Designing an antibody Fv against a YCII-related protein

The surface this binder covers combines a helical face, the edge of a strand and loops rich in acidic residues. It belongs to a YCII-related domain-containing protein from Chloroflexota. All structures and outcomes here are computed, and none rests on a binding measurement.

Target sequence: MGSFSEVPLPDFIYLIHPLREGFFENPTEEENTAMEEHFQYLKTGMHTGQVVLAGPCLDDTFGLVVFQAQDETSAHAFMMEDPSIQKNVMMAELHPFRISLLGTR

Starting Fv: VH: EVQLVESGGGLVQPGGSLRLSCAASGFNLGNHLIHWVRQAPGKGLEWVAYILAMWEIMDYADSVKGRFTISADTSKNTAYLQMNSLRAEDTAVYYCARIPPRKRKKKKKRKDYWGQGTLVTVSS VL: DIQMTQSPSSLSASVGDRVTITCRASQDIDDDLAWYQQKPGKAPKLLIYSADNLASGVPSRFSGSGSGTDFTLTISSLQPEDFATYYCQQQTYVYLTFGQGTKVEIK

Modelled complex:
Amino acid sequence: MGSFSEVPLPDFIYLIHPLREGFFENPTEEENTAMEEHFQYLKTGMHTGQVVLAGPCLDDTFGLVVFQAQDETSAHAFMMEDPSIQKNVMMAELHPFRISLLGTR
Amino acid sequence: EVQLVESGGGLVQPGGSLRLSCAASGFNLGNHLIHWVRQAPGKGLEWVAYILAMWEIMDYADSVKGRFTISADTSKNTAYLQMNSLRAEDTAVYYCARIPPRKRKKKKKRKDYWGQGTLVTVSS
Amino acid sequence: DIQMTQSPSSLSASVGDRVTITCRASQDIDDDLAWYQQKPGKAPKLLIYSADNLASGVPSRFSGSGSGTDFTLTISSLQPEDFATYYCQQQTYVYLTFGQGTKVEIK
Repeated sequence: MGSFSEVPLPDFIYLIHPLREGFFENPTEEENTAMEEHFQYLKTGMHTGQVVLAGPCLDDTFGLVVFQAQDETSAHAFMMEDPSIQKNVMMAELHPFRISLLGTR
Repeated sequence: EVQLVESGGGLVQPGGSLRLSCAASGFNLGNHLIHWVRQAPGKGLEWVAYILAMWEIMDYADSVKGRFTISADTSKNTAYLQMNSLRAEDTAVYYCARIPPRKRKKKKKRKDYWGQGTLVTVSS
Repeated sequence: DIQMTQSPSSLSASVGDRVTITCRASQDIDDDLAWYQQKPGKAPKLLIYSADNLASGVPSRFSGSGSGTDFTLTISSLQPEDFATYYCQQQTYVYLTFGQGTKVEIK
């Protein structure tokens, strides 16, 4: 007996922080390139519907990605494919999440 | 060395348009908050707009919303301020500046970078 | 938007005087306040950030204090090069708001 409501994919978040002291003040060329690729990675995820929202804290506290994946393994893989993480520019932490409220802009 | 150089100022009639440039060197402009701040003759400093180009984030002071557009061309490492429907009260020296955001955690050294300014005169 | 009110708008002082300039924010901005010095024809120069931190190369005669809504810039012994206009500036949010400025003139 199945649910009559559509069962959405589970939600996840990952937070990112720079690995290197001084990143925000004076990023290297390699770091800049990785972050450009990171933005494009997230834009692609937005277009495919996998990324729900993403953005930086404008006080440099953290970056946030809210996304959907089938399970924790898939969520971890999506996070680890982020170029900012692959290139060791950012560290990340993955959390299961639930979008309980979503406003309109 | 980090430098910002404004250009494009001049004399323009009310209702006219002008585009200012802020050429950056010594850093990648797209990764930093770039502000435009203006100063009318004999008056104080007034924030105009900011851009964080890599993230396509910008905002404007209420006094210029709908008339001014901030943008950047990261391949030229340059920010722009497109000013339309200019008014006499827009007469000012316009500065571009790289000003880091506030820090919530540990005290961090702060370094501002300002250009020399470019004069815009809006007069008949 | 956050408004910043400086006092006084101008003052006259002699070399060696202690000068105090105040800045009031229209709402709590924690310690997210900077002070700038500006001389005619020049861009503003950062003096103090985070309410009480001296920027690099700024003489120790400059000091800042305050948190919340009330802030003070003090020049302990005014020097000839300190005759300028001073601005406070909030950055609690990404947009900036400046005080109207305080002109410090030679008496």

Numbering is sequential along each chain. Initially, heavy-chain CDR-H1 meets target N32, CDR-H2 spans the helix around F39 and nearby P56, and CDR-H3 faces the acidic loops. Light-chain V94 touches target L58. Each variant is compared with the parent, the best design so far, and its mutations carry forward only if it replaces that parent.

Does heavy-chain E56→M with light-chain V94→F make a better, worse or equivalent binder? A far worse one, by prediction. In the parent, E56 lies against target F39 and forms a salt bridge with K43, which methionine cannot do. Phenylalanine might also crowd target L58, but the variant cannot be placed reliably, so both explanations are inferences.

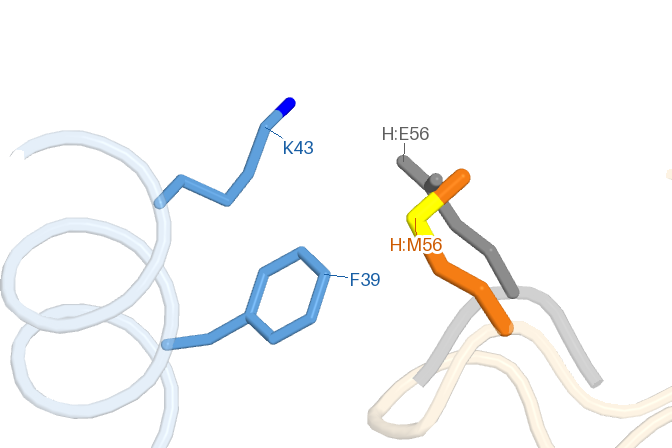
Heavy-chain E56→M beside target F39 and K43, with the old side chain gray, the new one orange and target residues blue. Only one of the repeated predictions is pictured each time, with dashes for its possible hydrogen bonds; the text follows the consensus of the predictions, so the two can differ.

In which direction do heavy-chain M54→I, P101→L and K105→T move binding? Predicted binding drops steeply. M54 rests on target M35 and E36, and P101 on target L58 and D59, while K105 has no consistent partner. No dependable complex emerges to show which change does the harm.

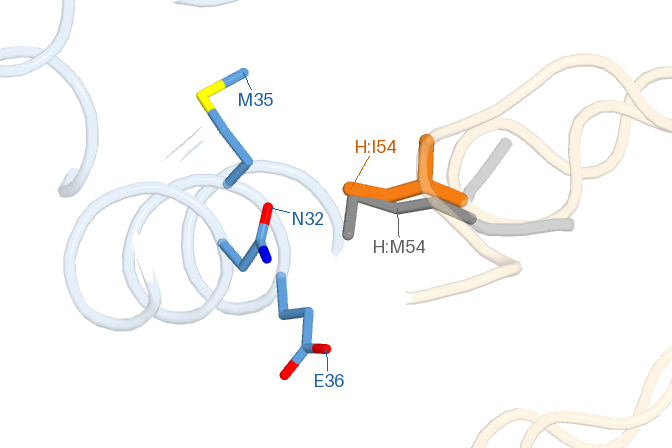
Heavy-chain M54→I with target N32, M35 and E36.

Would you agree that heavy-chain N28→Y improves on the parent? Yes, it is predicted to bind better. Asparagine at this CDR-H1 position touches only target N32. Tyrosine keeps that contact and reaches along the helix to pack against and hydrogen-bond with E36, which probably explains the gain. Elsewhere, heavy-chain K103 settles against target D60, and P101 eases off target L58. This variant becomes the parent.

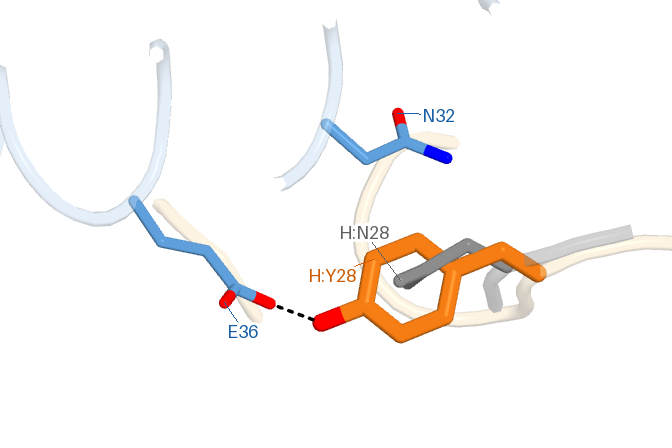
Heavy-chain N28→Y with target N32 and E36.

If built, would a variant with heavy-chain N31→G, E56→K and R104→I beat the parent? Probably not; it is expected to fall far short. The mutations remove side chains that hydrogen-bond to target N32 and form salt bridges with K43 and D59. The new lysine may also repel target K43, though the bound arrangement is uncertain.

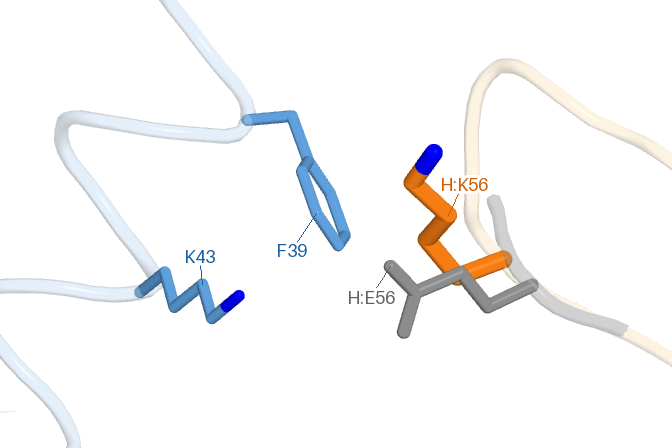
Heavy-chain E56→K with target F39 and K43.

What is the net effect of heavy-chain N31→D, E56→L and K108→R? A large loss in predicted binding. In the parent, these positions make polar contacts with target N32, K43 and E25, respectively. Arginine preserves its position's charge, whereas leucine cannot pair with target K43. That is a plausible cost, but no trustworthy structure confirms it.

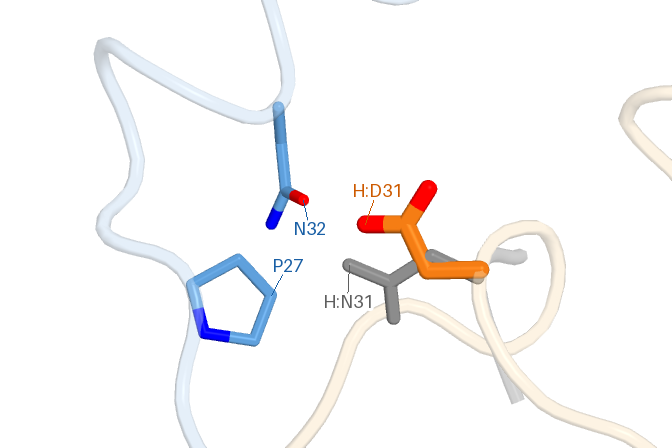
Heavy-chain N31→D with target P27 and N32.

Is heavy-chain M54→F with K103→R affinity-enhancing, affinity-reducing or neutral? Strongly affinity-reducing, as modelled. Flexible M54 fits against the target helix, and K103 pairs with target E25 and D60. Bulkier replacements may fit poorly despite their similar chemistry, although the complex is too uncertain to tell.

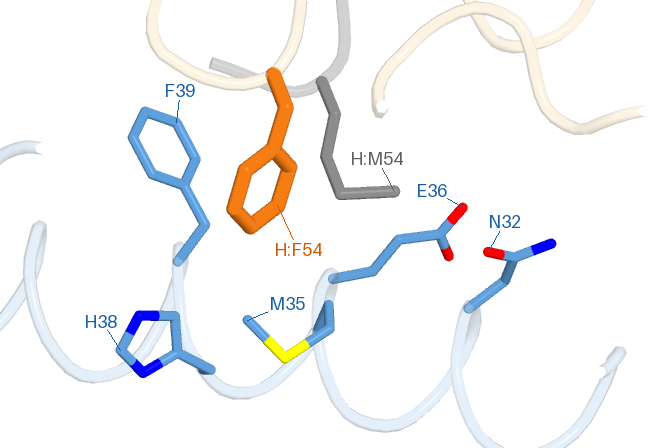
Heavy-chain M54→F with target N32, M35, E36, H38 and F39.

Is the variant with heavy-chain R104→K and light-chain V94→F better, worse or equivalent? It is predicted to be much worse, with no settled binding mode. Lysine retains the charge that R104 offers target D59, but changes its geometry. V94→F, beside target L58, again accompanies a steep loss, which casts suspicion on it without isolating it.

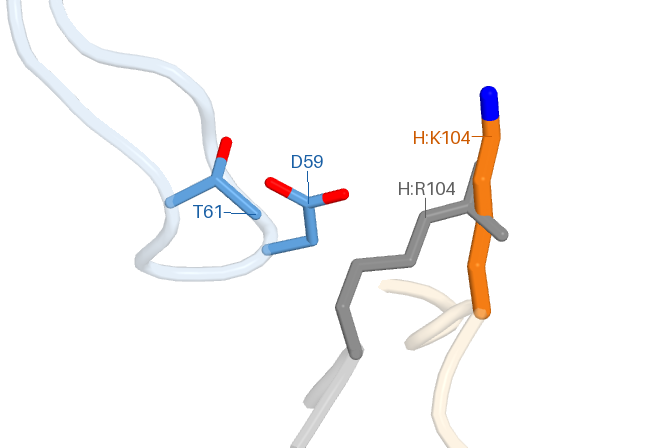
Heavy-chain R104→K with target D59 and T61.

Which way does binding shift with heavy-chain N31→H and W55→F? Neither way appreciably, according to the prediction. Histidine trades a hydrogen bond to target N32 for packing on F23 and P27. Phenylalanine keeps tryptophan's contacts with target F39 and P56 but gives up H38. The changes may be minor or may cancel, and the parent stays.

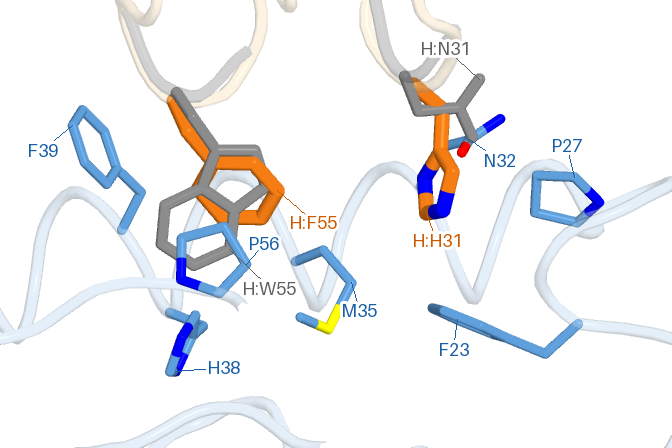
Heavy-chain N31→H and W55→F with target F23, P27, N32, H38, F39 and P56.

Is it fair to say that heavy-chain Y28→M, M54→V and R102→K give a better binder? No, predicted binding is worse. Valine still meets target M35 and E36, and position 102 still only grazes target D59. Methionine at 28 loses tyrosine's hold on target E36, the likeliest cost, even though heavy-chain W55 gains contact with target L42.

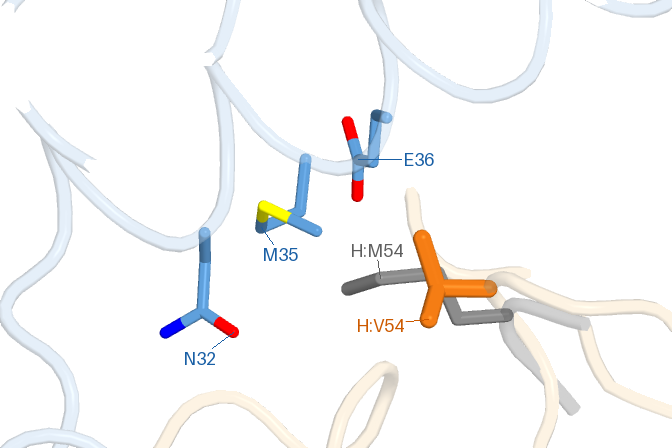
Heavy-chain M54→V with target N32, M35 and E36.

Would an Fv made with heavy-chain L52→Y, W55→F and P101→R outperform the parent? Most likely yes, going by the prediction. Tyrosine lies against target L58, which leucine only brushes. Arginine packs against target L58 and D60 and forms a salt bridge with D60, impossible for proline. Phenylalanine retains target F39 and P56. No single mutation can be credited, and all three carry forward.

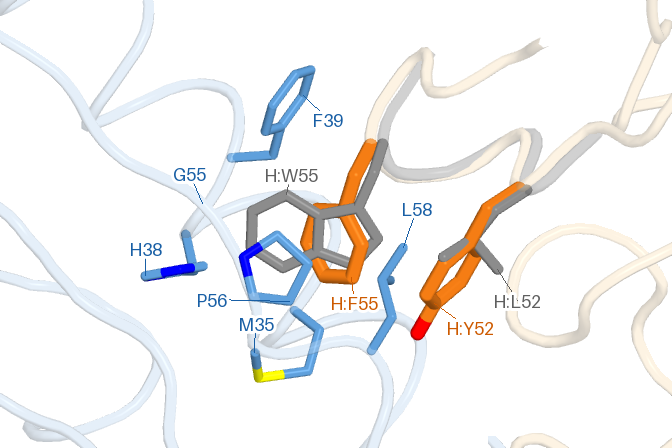
Heavy-chain L52→Y and W55→F with target M35, H38, F39, G55, P56 and L58.

What is the net result of heavy-chain N31→S and R101→K? A gain in computed binding. Lysine reproduces arginine's contacts with target L58 and D60, salt bridge included. Serine loses the hydrogen bond to target N32 and barely reaches P27. These contacts do not explain the improvement, but the variant becomes the parent.

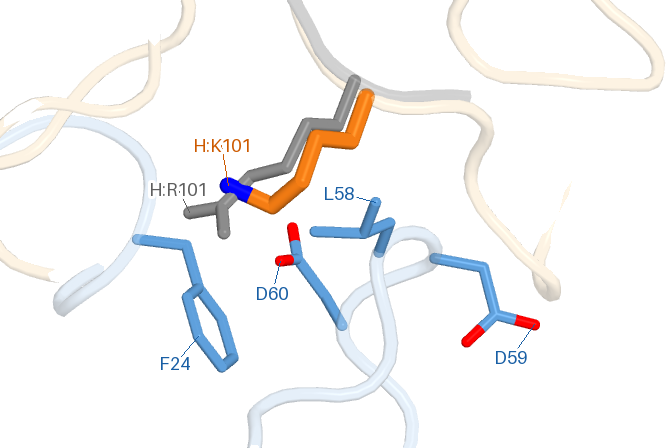
Heavy-chain R101→K with target F24, L58, D59 and D60.

Do heavy-chain S31→T and Y52→S enhance affinity, reduce it or leave it alone? They are predicted to reduce it greatly. S31 hardly engages the target, while Y52 in CDR-H2 covers target L58. Losing that ring seems the likelier cause, though there is no credible complex to inspect.

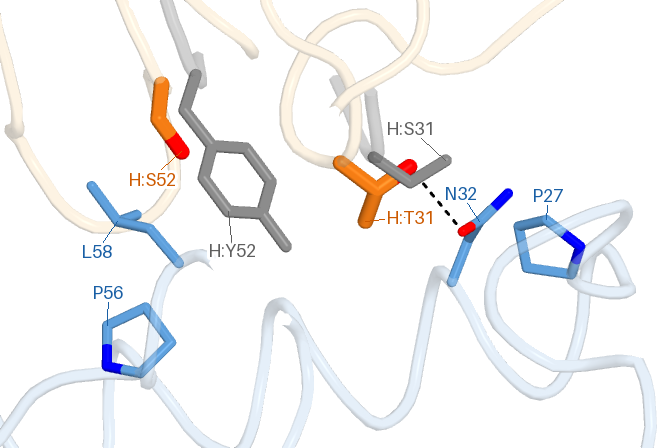
Heavy-chain S31→T and Y52→S with target P27, N32, P56 and L58.

Does heavy-chain Y52→E alone give a better, worse or equivalent binder? A far worse one, as computed. Glutamate finds no stable partner, and heavy-chain K101 also loses target L58. New contacts from heavy-chain S31 to target N32 and heavy-chain I57 to target L58 do not compensate. A carboxylate probably suits this hydrophobic spot poorly, especially next to an acidic loop.

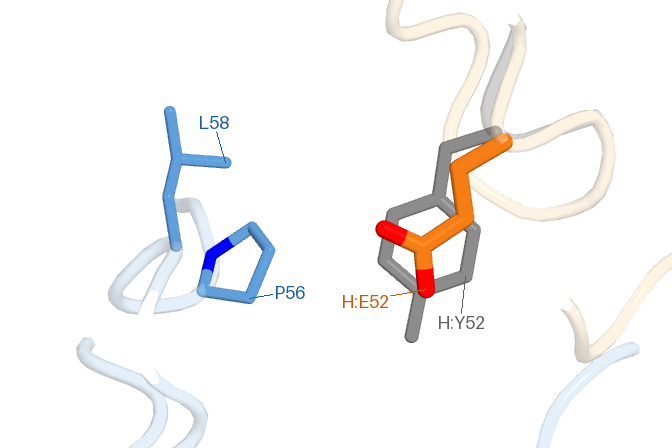
Heavy-chain Y52→E with target P56 and L58.

Does binding rise, fall or hold with heavy-chain S31→W, E56→A and K108→Y? It is predicted to fall. Tryptophan spreads across target F23, F24, P27 and M35 and hydrogen-bonds to N32. However, position 56 releases target F39 and K43, and position 108 releases target E21. The lost salt bridges may outweigh the added packing.

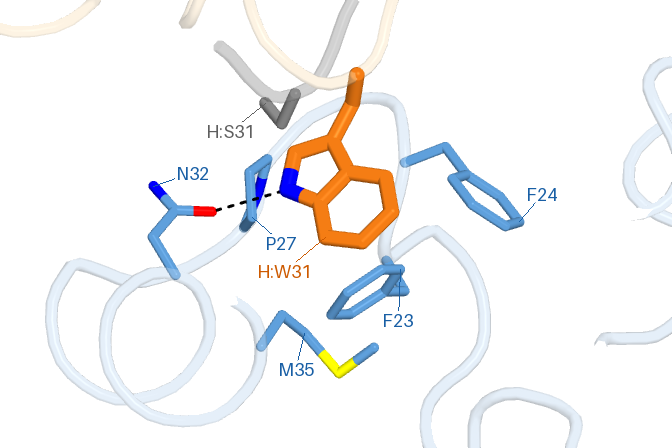
Heavy-chain S31→W with target F23, F24, P27, N32 and M35.

Would you accept the claim that heavy-chain R98→Y and R104→L improve binding? No, modelled binding weakens. Both CDR-H3 positions only skim the target before and after, yet heavy-chain K103 loses its salt bridges to target E25 and D60. The arginines may help indirectly, through the loop's shape or positive charge.

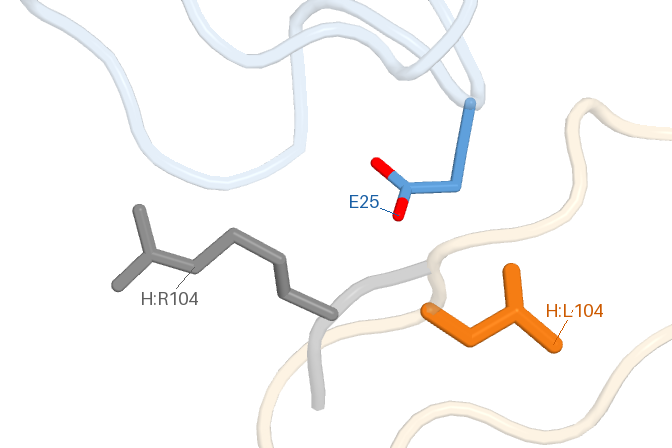
Heavy-chain R104→L near target E25, with the old binder laid onto the new pose.

If made, would the heavy-chain Y52→V and K101→T variant surpass the parent? Probably not; its predicted binding is far weaker. Valine fails to reach target L58. Threonine touches that residue and hydrogen-bonds to its backbone, but forfeits the salt bridge to target D60. Heavy-chain F55 and K103 also lose target P56 and E25, respectively, suggesting a wider disturbance.

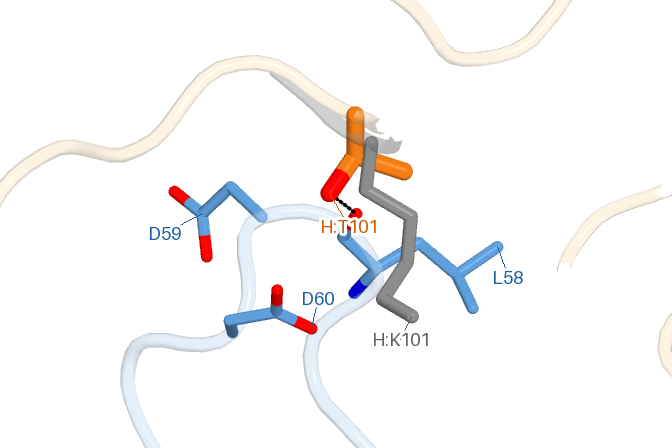
Heavy-chain K101→T with target L58, D59 and D60.

On balance, what do heavy-chain Y28→N, R98→K and K101→L do to binding? They bring a large predicted loss. R98 only brushes target E25, but Y28 hydrogen-bonds to target E36 and K101 pairs with target D60. Removing those polar contacts could explain the result, although the variant's position on the target is unresolved.

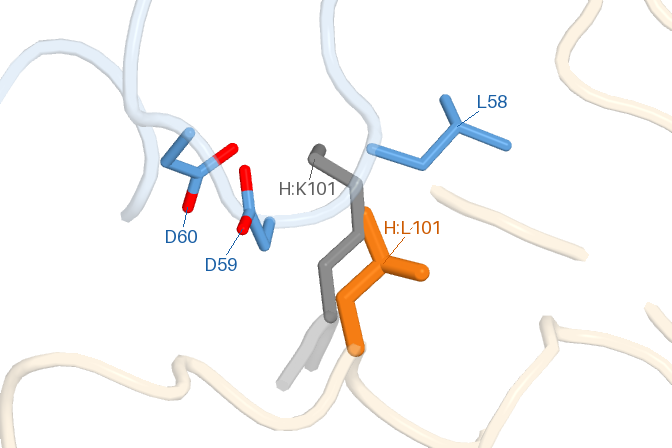
Heavy-chain K101→L with target L58, D59 and D60.

The best design overall differs from the start by heavy-chain N28→Y, N31→S, L52→Y, W55→F and P101→K. It is predicted to bind far better than the start, and its interface is modelled with confidence.

Final Fv: VH: EVQLVESGGGLVQPGGSLRLSCAASGFYLGSHLIHWVRQAPGKGLEWVAYIYAMFEIMDYADSVKGRFTISADTSKNTAYLQMNSLRAEDTAVYYCARIPKRKRKKKKKRKDYWGQGTLVTVSS VL: DIQMTQSPSSLSASVGDRVTITCRASQDIDDDLAWYQQKPGKAPKLLIYSADNLASGVPSRFSGSGSGTDFTLTISSLQPEDFATYYCQQQTYVYLTFGQGTKVEIK

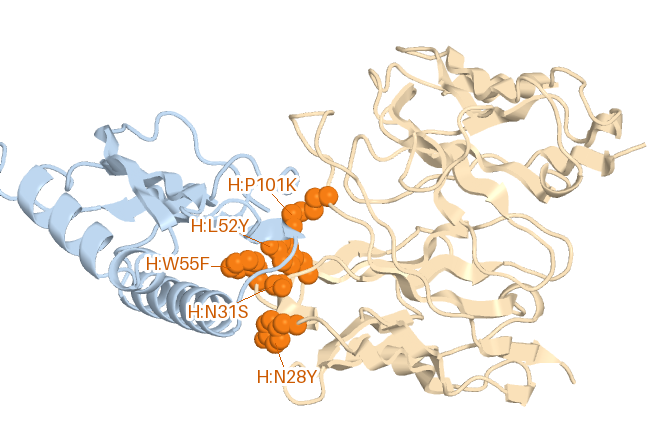
The whole final complex, with the target pale blue, the binder pale orange and side chains that differ from the start as orange spheres.

The predictions favor aromatic and hydrophobic packing bordered by complementary charges. On the heavy chain, that means tyrosine at 28 for target N32 and E36, and tyrosine at 52 for target L58, both supported by single mutations. Either tryptophan or phenylalanine at heavy-chain 55 covers target F39 and P56. Heavy-chain M54 and I57 and light-chain V94 complete the packing, against target M35, P56 and L58, respectively.

The favored charges, inferred from combined mutations, are heavy-chain E56 opposite target K43, and heavy-chain K101, K103 and K108 opposite the acidic target residues D60, E25 and E21. A small serine suffices at heavy-chain 31. The predictions argue against small or acidic side chains at heavy-chain 52, removing the acid at 56, or stripping positive charge from CDR-H3, and more tentatively against replacing heavy-chain M54 or enlarging light-chain V94.